# Fitting a nanobody to a bacterial regulatory protein

How can one binding surface suit both oily and charged side chains? On this regulatory protein from Enterobacterales, methionine, leucine and isoleucine share a site with arginines and acidic residues. A binder has to cover the nonpolar groups without depriving nearby charges and backbone amides of their partners.

The target sequence is: MSNFSSILRDVGFINVAAATKRTVRQIYKWEKNNTLPRSDFTGETRFALSIARASCGKYSEDEVLQSAMLGRTIQKEL

The starting nanobody is: QVQLQESGGGLVQPGGSLRLSCAASGFTISSYNMSWVRQAPEKGLEWVSTILARRGSPYYKDSVKGRFTVSRDNAKNTLYLQMNSLKPEDAAQYYCARESETDDDSGYLLLDLRGQGTQVTVSS

This is the structural model for those sequences.
Amino acid sequence: MSNFSSILRDVGFINVAAATKRTVRQIYKWEKNNTLPRSDFTGETRFALSIARASCGKYSEDEVLQSAMLGRTIQKEL
Amino acid sequence: QVQLQESGGGLVQPGGSLRLSCAASGFTISSYNMSWVRQAPEKGLEWVSTILARRGSPYYKDSVKGRFTVSRDNAKNTLYLQMNSLKPEDAAQYYCARESETDDDSGYLLLDLRGQGTQVTVSS
């Protein structure tokens, strides 16, 4: 299964930036962190859906979100 | 006062099943992303599953996908983890946890509340 950073590179940073209305620099930050902003996990934004659409059917919204969820790390201390 | 209380752990044989429960009080469980995390002896916390706020989309660590099911009952304000086909490597203290609403540009899964945990032991 592709990790989130691989999905961004496969769709292409310029295409992702256009689809999400974010700068290419912001897409690079997502790629470096291997995850999406918290707002996508709360439903305040739908960047995963925009990326899925830009993939022309290669990835679903849920596949993009699952890969981004796997890229998050637990804060060691609660 | 907010709190989470896990229950349902125990001793099972490999291949067995358990259902963990997590009763929430002081907040509405469906308004938050809720996670199951676990900790085995001499290991750090490991993410297991998350169910998203409101729409309730479930996500799983790859090693438990197909075997574990996270769900919630909003009327009972309770989170569940159905664990099937249990393996020795699943043995751990399991915690139910609430995701913080704080900004997370850090890349971390920020958990701001957890319960005392419930022990799952898988005998060989």

All structures and outcomes here are computed, so each verdict describes the quality of a predicted interface, untested by experiment. Numbering runs sequentially along each chain, without an antibody scheme. Each variant is made from the best design so far, called the reference, and compared with it.

## G107K + Y108E

In the binder's CDR3, Gly107 makes a backbone-to-backbone hydrogen bond with target Thr73, and Tyr108 rests against the same threonine. What happens when both become charged?

The variant ranks worse and is set aside. It cannot be placed reliably on the target, so its contacts are unknown and neither replacement can be singled out.

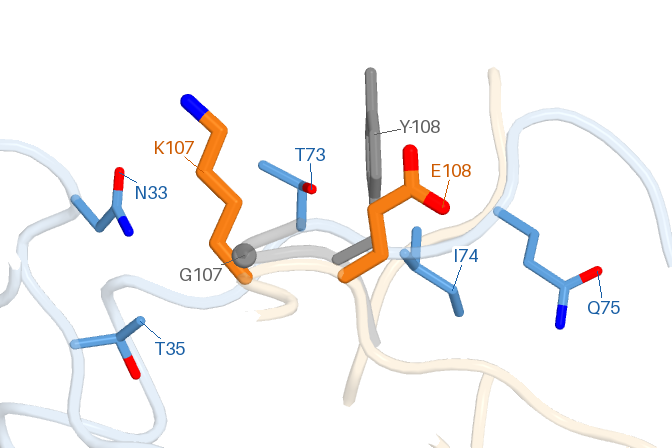
G107K + Y108E is shown near target Asn33, Thr35 and Thr73 to Gln75, with old side chains gray, new ones orange and target residues blue. Each close-up shows one of several predicted models, with close polar atoms joined by dashes; the discussion ignores those that don't recur across predictions.

## E101Y + Y108W

Binder Glu101 lies against target Arg38 and hydrogen-bonds to it through the backbone, while binder Tyr108 meets target Thr73. How do larger, aromatic side chains fare?

They are predicted to be harmless, and the reference stands. Tyr101 preserves the glutamate's contacts. Trp108 extends to target Ile74 and Gln75, but neighboring contacts are both gained and lost, which may cancel any benefit.

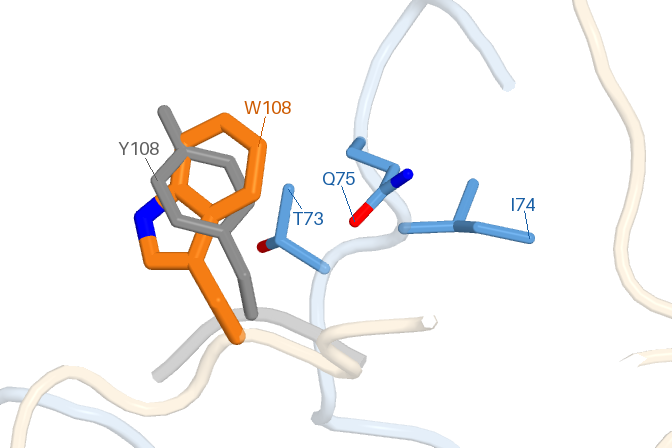
Y108W is shown with target Thr73, Ile74 and Gln75.

## P58E + T102Y

Binder Pro58, in CDR2, has no lasting target contact, and binder Thr102 only grazes target Arg38. Does replacing them matter?

The ranking hardly moves, and neither replacement is kept. Glu58 finds no steady partner and Tyr102 still only grazes the arginine, consistent with both lying at the margin of the interface.

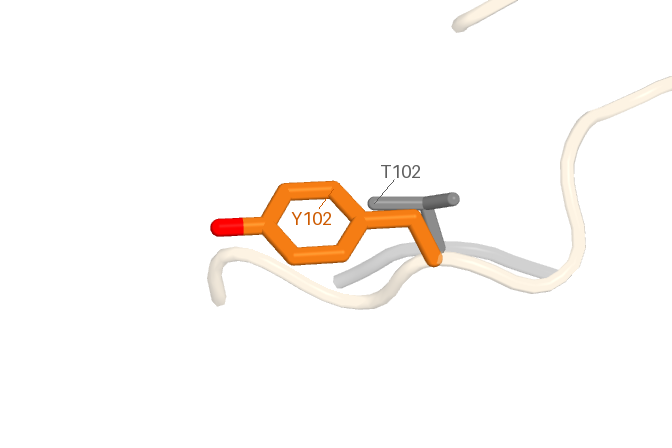
T102Y is shown, with no target residue close enough to draw.

## T102Y

What does tyrosine do alone in place of binder Thr102, which just brushes target Arg38?

The predicted effect is neutral, leaving the reference unchanged. The ring adds no firm contact. Some interactions elsewhere disappear, including the salt bridge from binder Arg55 to target Glu61, without an evident cost.

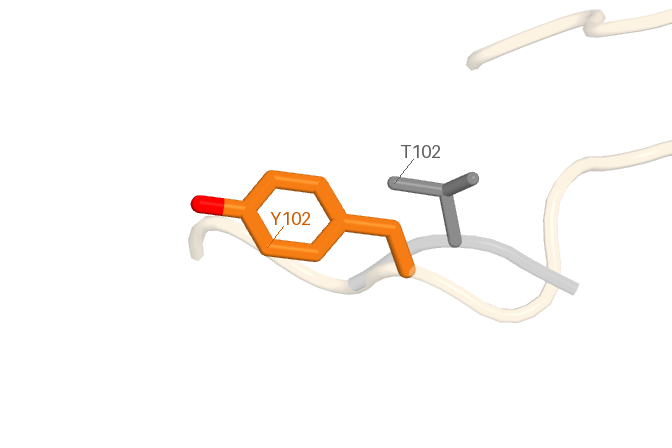
T102Y appears without any target residue in drawing range.

## E101D

Binder Glu101 touches target Arg38 and bonds to it through the backbone, but forms no salt bridge. What follows from shortening the acid?

Aspartate is predicted to be tolerated, but is not adopted. It retains the backbone bond and adds a salt bridge to the arginine. The cost of drawing both charges away from water may offset their attraction.

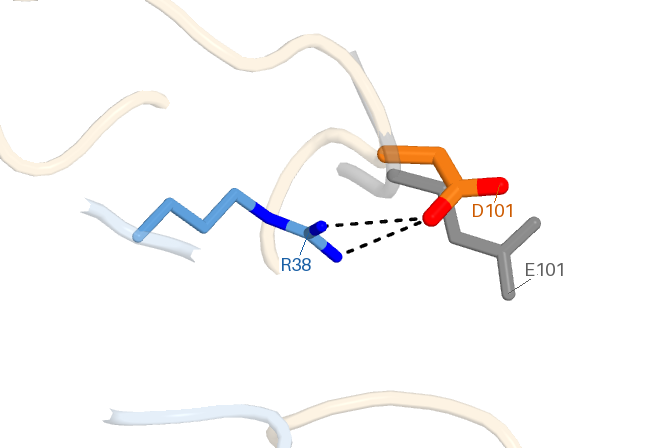
E101D is shown beside target Arg38.

## G107P

Binder Gly107 pairs its backbone with that of target Thr73. How does the much stiffer proline compare?

It ranks about the same, so glycine stays. Pro107 gives up that bond and leans on target Asn33. Target Arg72 gains a bond to the backbone of binder Ser106 while losing contact with binder Glu99 and Leu109, apparently an even trade.

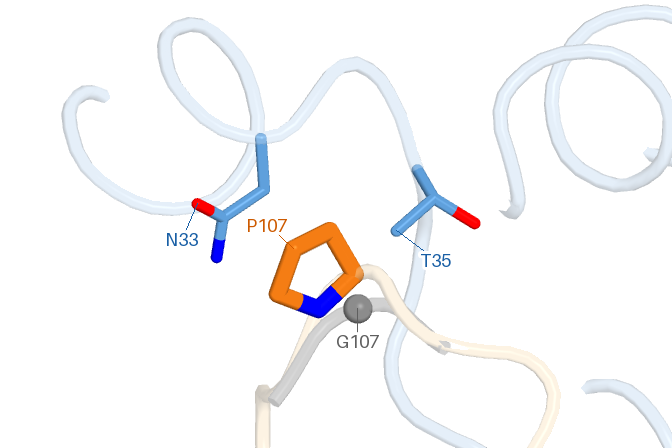
G107P is shown with target Asn33 and Thr35.

## Y108K

The ring of binder Tyr108 sits against target Thr73. What is the effect of a flexible, positively charged lysine here?

The replacement is predicted to be helpful, and this variant becomes the reference. Lys108 lies along target Gln75 and hydrogen-bonds to it, while the backbones of binder residues 107 and 108 bond to target Arg72. A slimmer side chain with a polar tip probably lets the two loops fit more closely. That seems to outweigh losing the salt bridge from binder Arg55 to target Glu61 and the backbone bond from binder Glu101 to target Arg38.

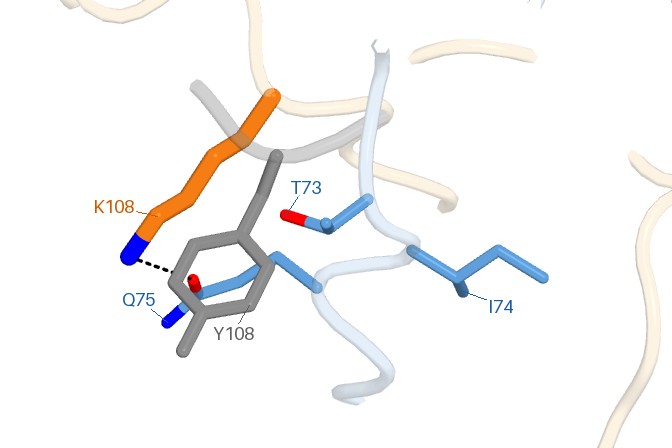
Y108K is shown with target Thr73, Ile74 and Gln75.

## P58E + T102Y with Lys108 present

Binder Pro58 still lacks a steady partner, and Thr102 scarcely reaches target Arg38. How does this pair of replacements behave in the new reference?

Again it is predicted to be harmless and is not retained. Neither new side chain engages the target firmly, although binder Asp103 now settles against target Arg38.

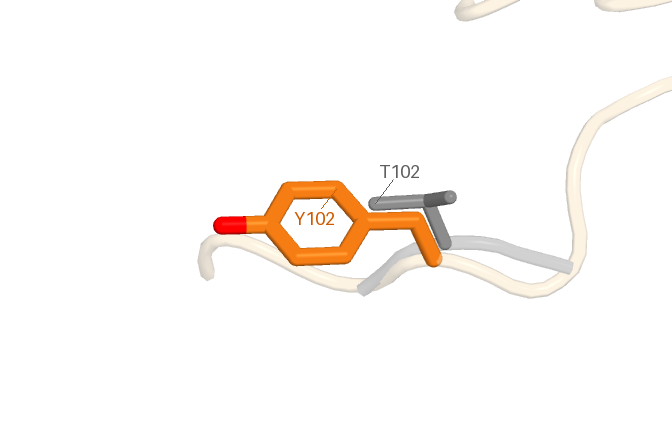
T102Y is shown with no target residue near enough to include.

## S100R + K108Y

The backbone of binder Ser100 bonds to target Arg38, and binder Lys108 bonds to target Arg72 and Gln75. What if arginine enters at 100 as tyrosine returns to 108?

The predicted effect is negative, so the reference holds. Arg100 exchanges the backbone bond for a salt bridge to target Glu77. Tyr108 touches target Thr73 and Gln75 but lacks lysine's hydrogen bonds. Undoing the earlier gain plausibly contributes, though the arginine's share is unknown.

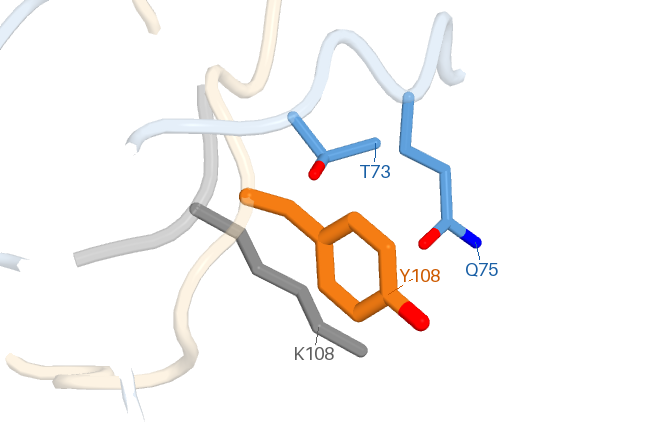
K108Y is shown beside target Thr73 and Gln75.

## P58E

Binder Pro58 makes no persistent contact with the target. What does glutamate do there on its own?

The variant ranks level with the reference and is not taken forward. Glu58 also has no stable partner. The hydrogen bond from binder Lys108 to target Gln75 drops out, suggesting that this bond alone does not explain lysine's advantage.

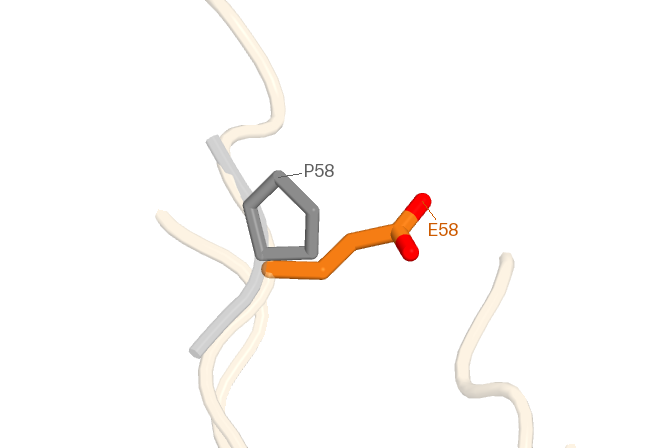
P58E is shown, with the target too distant to draw.

## L109F + L110T

Binder Leu109 nestles against target Arg72 and Ile74 and pairs its backbone with target Thr73 and Gln75. Binder Leu110 also rests on that glutamine. How do phenylalanine and threonine serve in their places?

Together they are predicted to be harmful, and both leucines stay. Phe109 keeps the pairing and adds contact with Thr73, but Thr110 hardly reaches Gln75. The hydrogen bonds that arrived with Y108K vanish. Extra bulk at 109, reduced coverage at 110, or both may unsettle the loop.

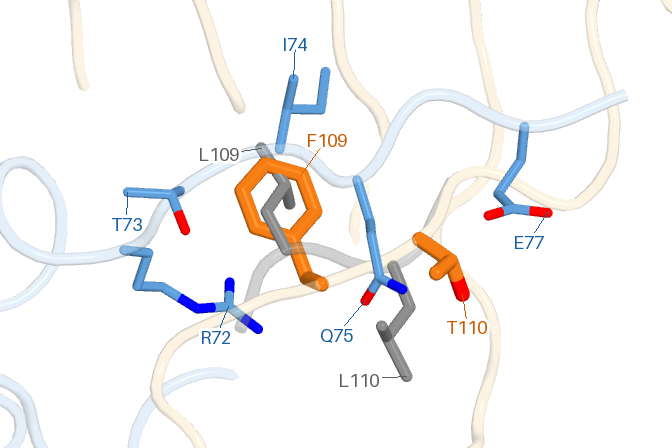
L109F + L110T is shown with target Arg72 to Gln75 and Glu77.

## L109I + L113N

Binder Leu109 lies along target Arg72 to Gln75, whereas binder Leu113 has no regular contact. What comes of moving the branch point at 109 and making 113 polar?

This variant ranks worse and is dropped. Ile109 loses contact with target Ile74 and the backbone pairing with target Gln75, and the bonds gained with Y108K disappear again. New contacts with target Arg38 do not make up the difference. Branching next to the backbone may distort the pairing, although Asn113, still without a partner, could also affect the loop.

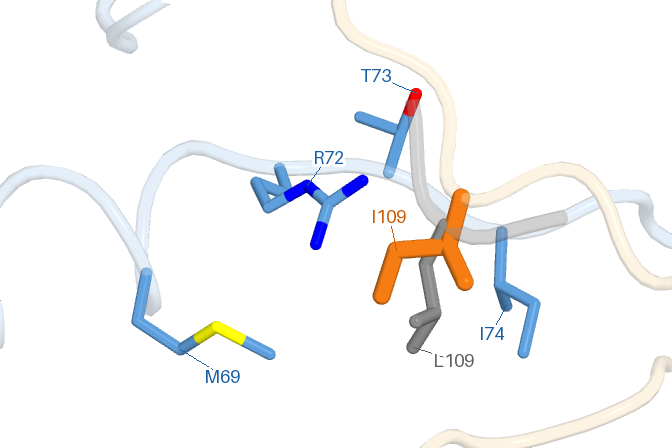
L109I is shown with target Met69, Arg72, Thr73 and Ile74.

## T102Y + D112V

Binder Thr102 skims target Arg38, and binder Asp112 has no steady target contact. What happens with tyrosine and valine there?

The pair is predicted to be advantageous, and both replacements enter the reference. Val112 rests against target Glu77, while Tyr102 stays marginal. Binder Leu45 and Asp103 gain contact with target Lys76 and Arg38, respectively. Removing a negative charge may ease the approach to Glu77. The earlier neutrality of T102Y points toward the valine, but D112V is not tested alone.

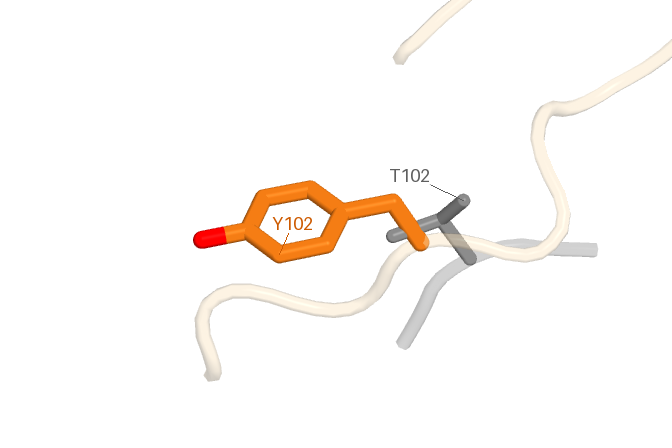
T102Y is shown with no target residue within drawing distance.

## R54K + P58E

Neither Arg54 nor Pro58 in the binder's CDR2 holds a steady contact with the target. How do lysine and glutamate compare?

The variant ranks better and becomes the reference. Lys54 only brushes target Thr42, and Glu58 remains unpartnered. However, binder Arg55, between them in sequence, now forms salt bridges with target Glu61 and Asp62 and lies against target Leu65. The benefit is probably indirect, through the positioning of this arginine. P58E alone is neutral in an earlier reference, so either R54K or the combination may be responsible.

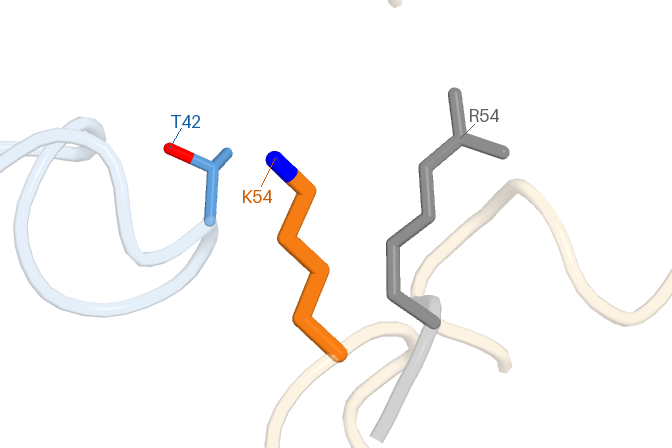
R54K is shown near target Thr42.

## E101L + Y102G

Binder Glu101 and Tyr102 now make only glancing contact with target Arg38. What do leucine and glycine change?

Their predicted effect is negative, and they are discarded. Leu101 remains peripheral and Gly102 gains a backbone bond to the arginine, but binder Arg55 loses its hold on target Glu61, Asp62 and Leu65. That loss may account for the decline, though the local contacts do not explain how the change reaches CDR2.

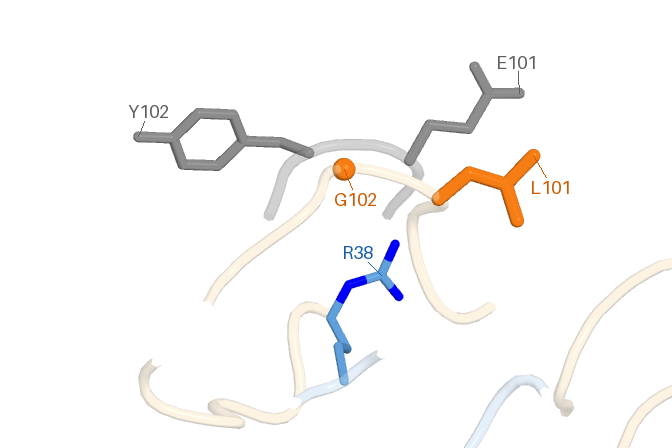
E101L + Y102G is shown beside target Arg38.

## R55D + L109D

Binder Arg55 bridges to target Glu61 and Asp62 and touches Leu65, but also sits near the like charge of target Arg46. Binder Leu109 lies against target Arg72 and pairs with the backbone of target Thr73 and Gln75. What does an aspartate near each target arginine do?

The combination is predicted to be severely damaging and is rejected. No dependable bound arrangement emerges. Asp55 would plausibly repel the target's acids, and Asp109 would put a charge where a nonpolar side chain fits, but their effects cannot be separated.

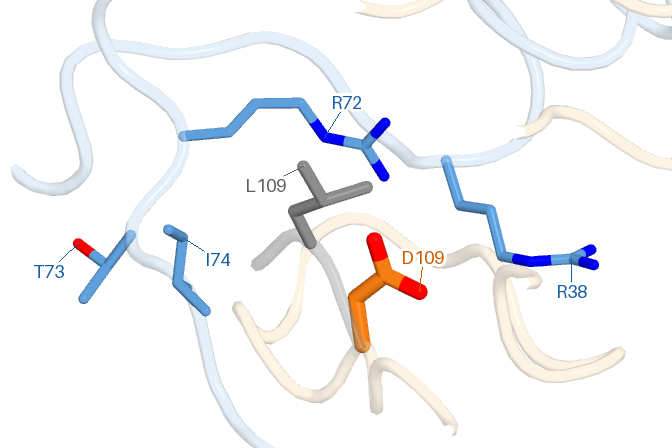
L109D, laid onto the earlier design's pose, is shown with target Arg38, Arg72, Thr73 and Ile74.

## R54K + P58E + T102Y + Y108K + D112V

The best design overall carries these replacements and ranks far better than the start, with a confidently predicted interface.

Its sequence is: QVQLQESGGGLVQPGGSLRLSCAASGFTISSYNMSWVRQAPEKGLEWVSTILAKRGSEYYKDSVKGRFTVSRDNAKNTLYLQMNSLKPEDAAQYYCARESEYDDDSGKLLLVLRGQGTQVTVSS

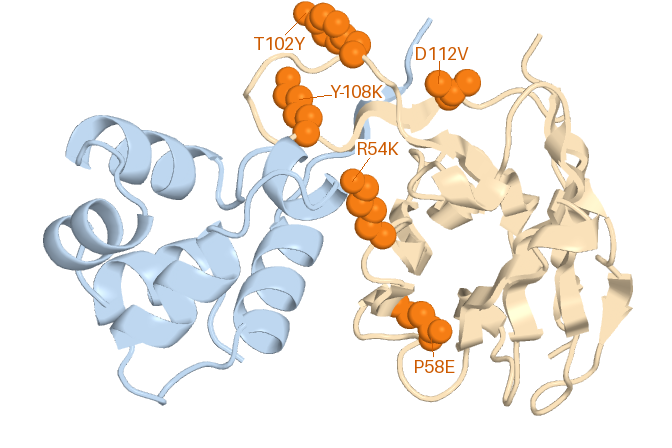
The whole final complex is shown with the target pale blue, the binder pale orange and side chains that differ from the start as orange spheres.

## What this target wants from a binder

The predictions favor a CDR3 that follows the target loop from Arg72 to Glu77, with binder Leu109 and Leu111 pairing backbone to backbone. Lysine is preferred to tyrosine at binder position 108, and the best design has leucines at 109 and 110 and a small nonpolar valine at 112.

Around that stretch, they favor matched charges: binder Glu99 with target Arg38 and Arg72, and binder Arg55 with target Glu61 and Asp62. Binder Trp47, Thr50 and Tyr59 cover the nonpolar patch around target Met69, although no variant tests them or Glu99.

Binder positions 58, 101 and 102 tolerate the single replacements tried without gaining from them. The predictions disfavor combinations that loosen the hydrogen bonding around binder positions 107 to 109 or draw Arg55 away from its acidic partners, and most of all the placing of acids at both 55 and 109.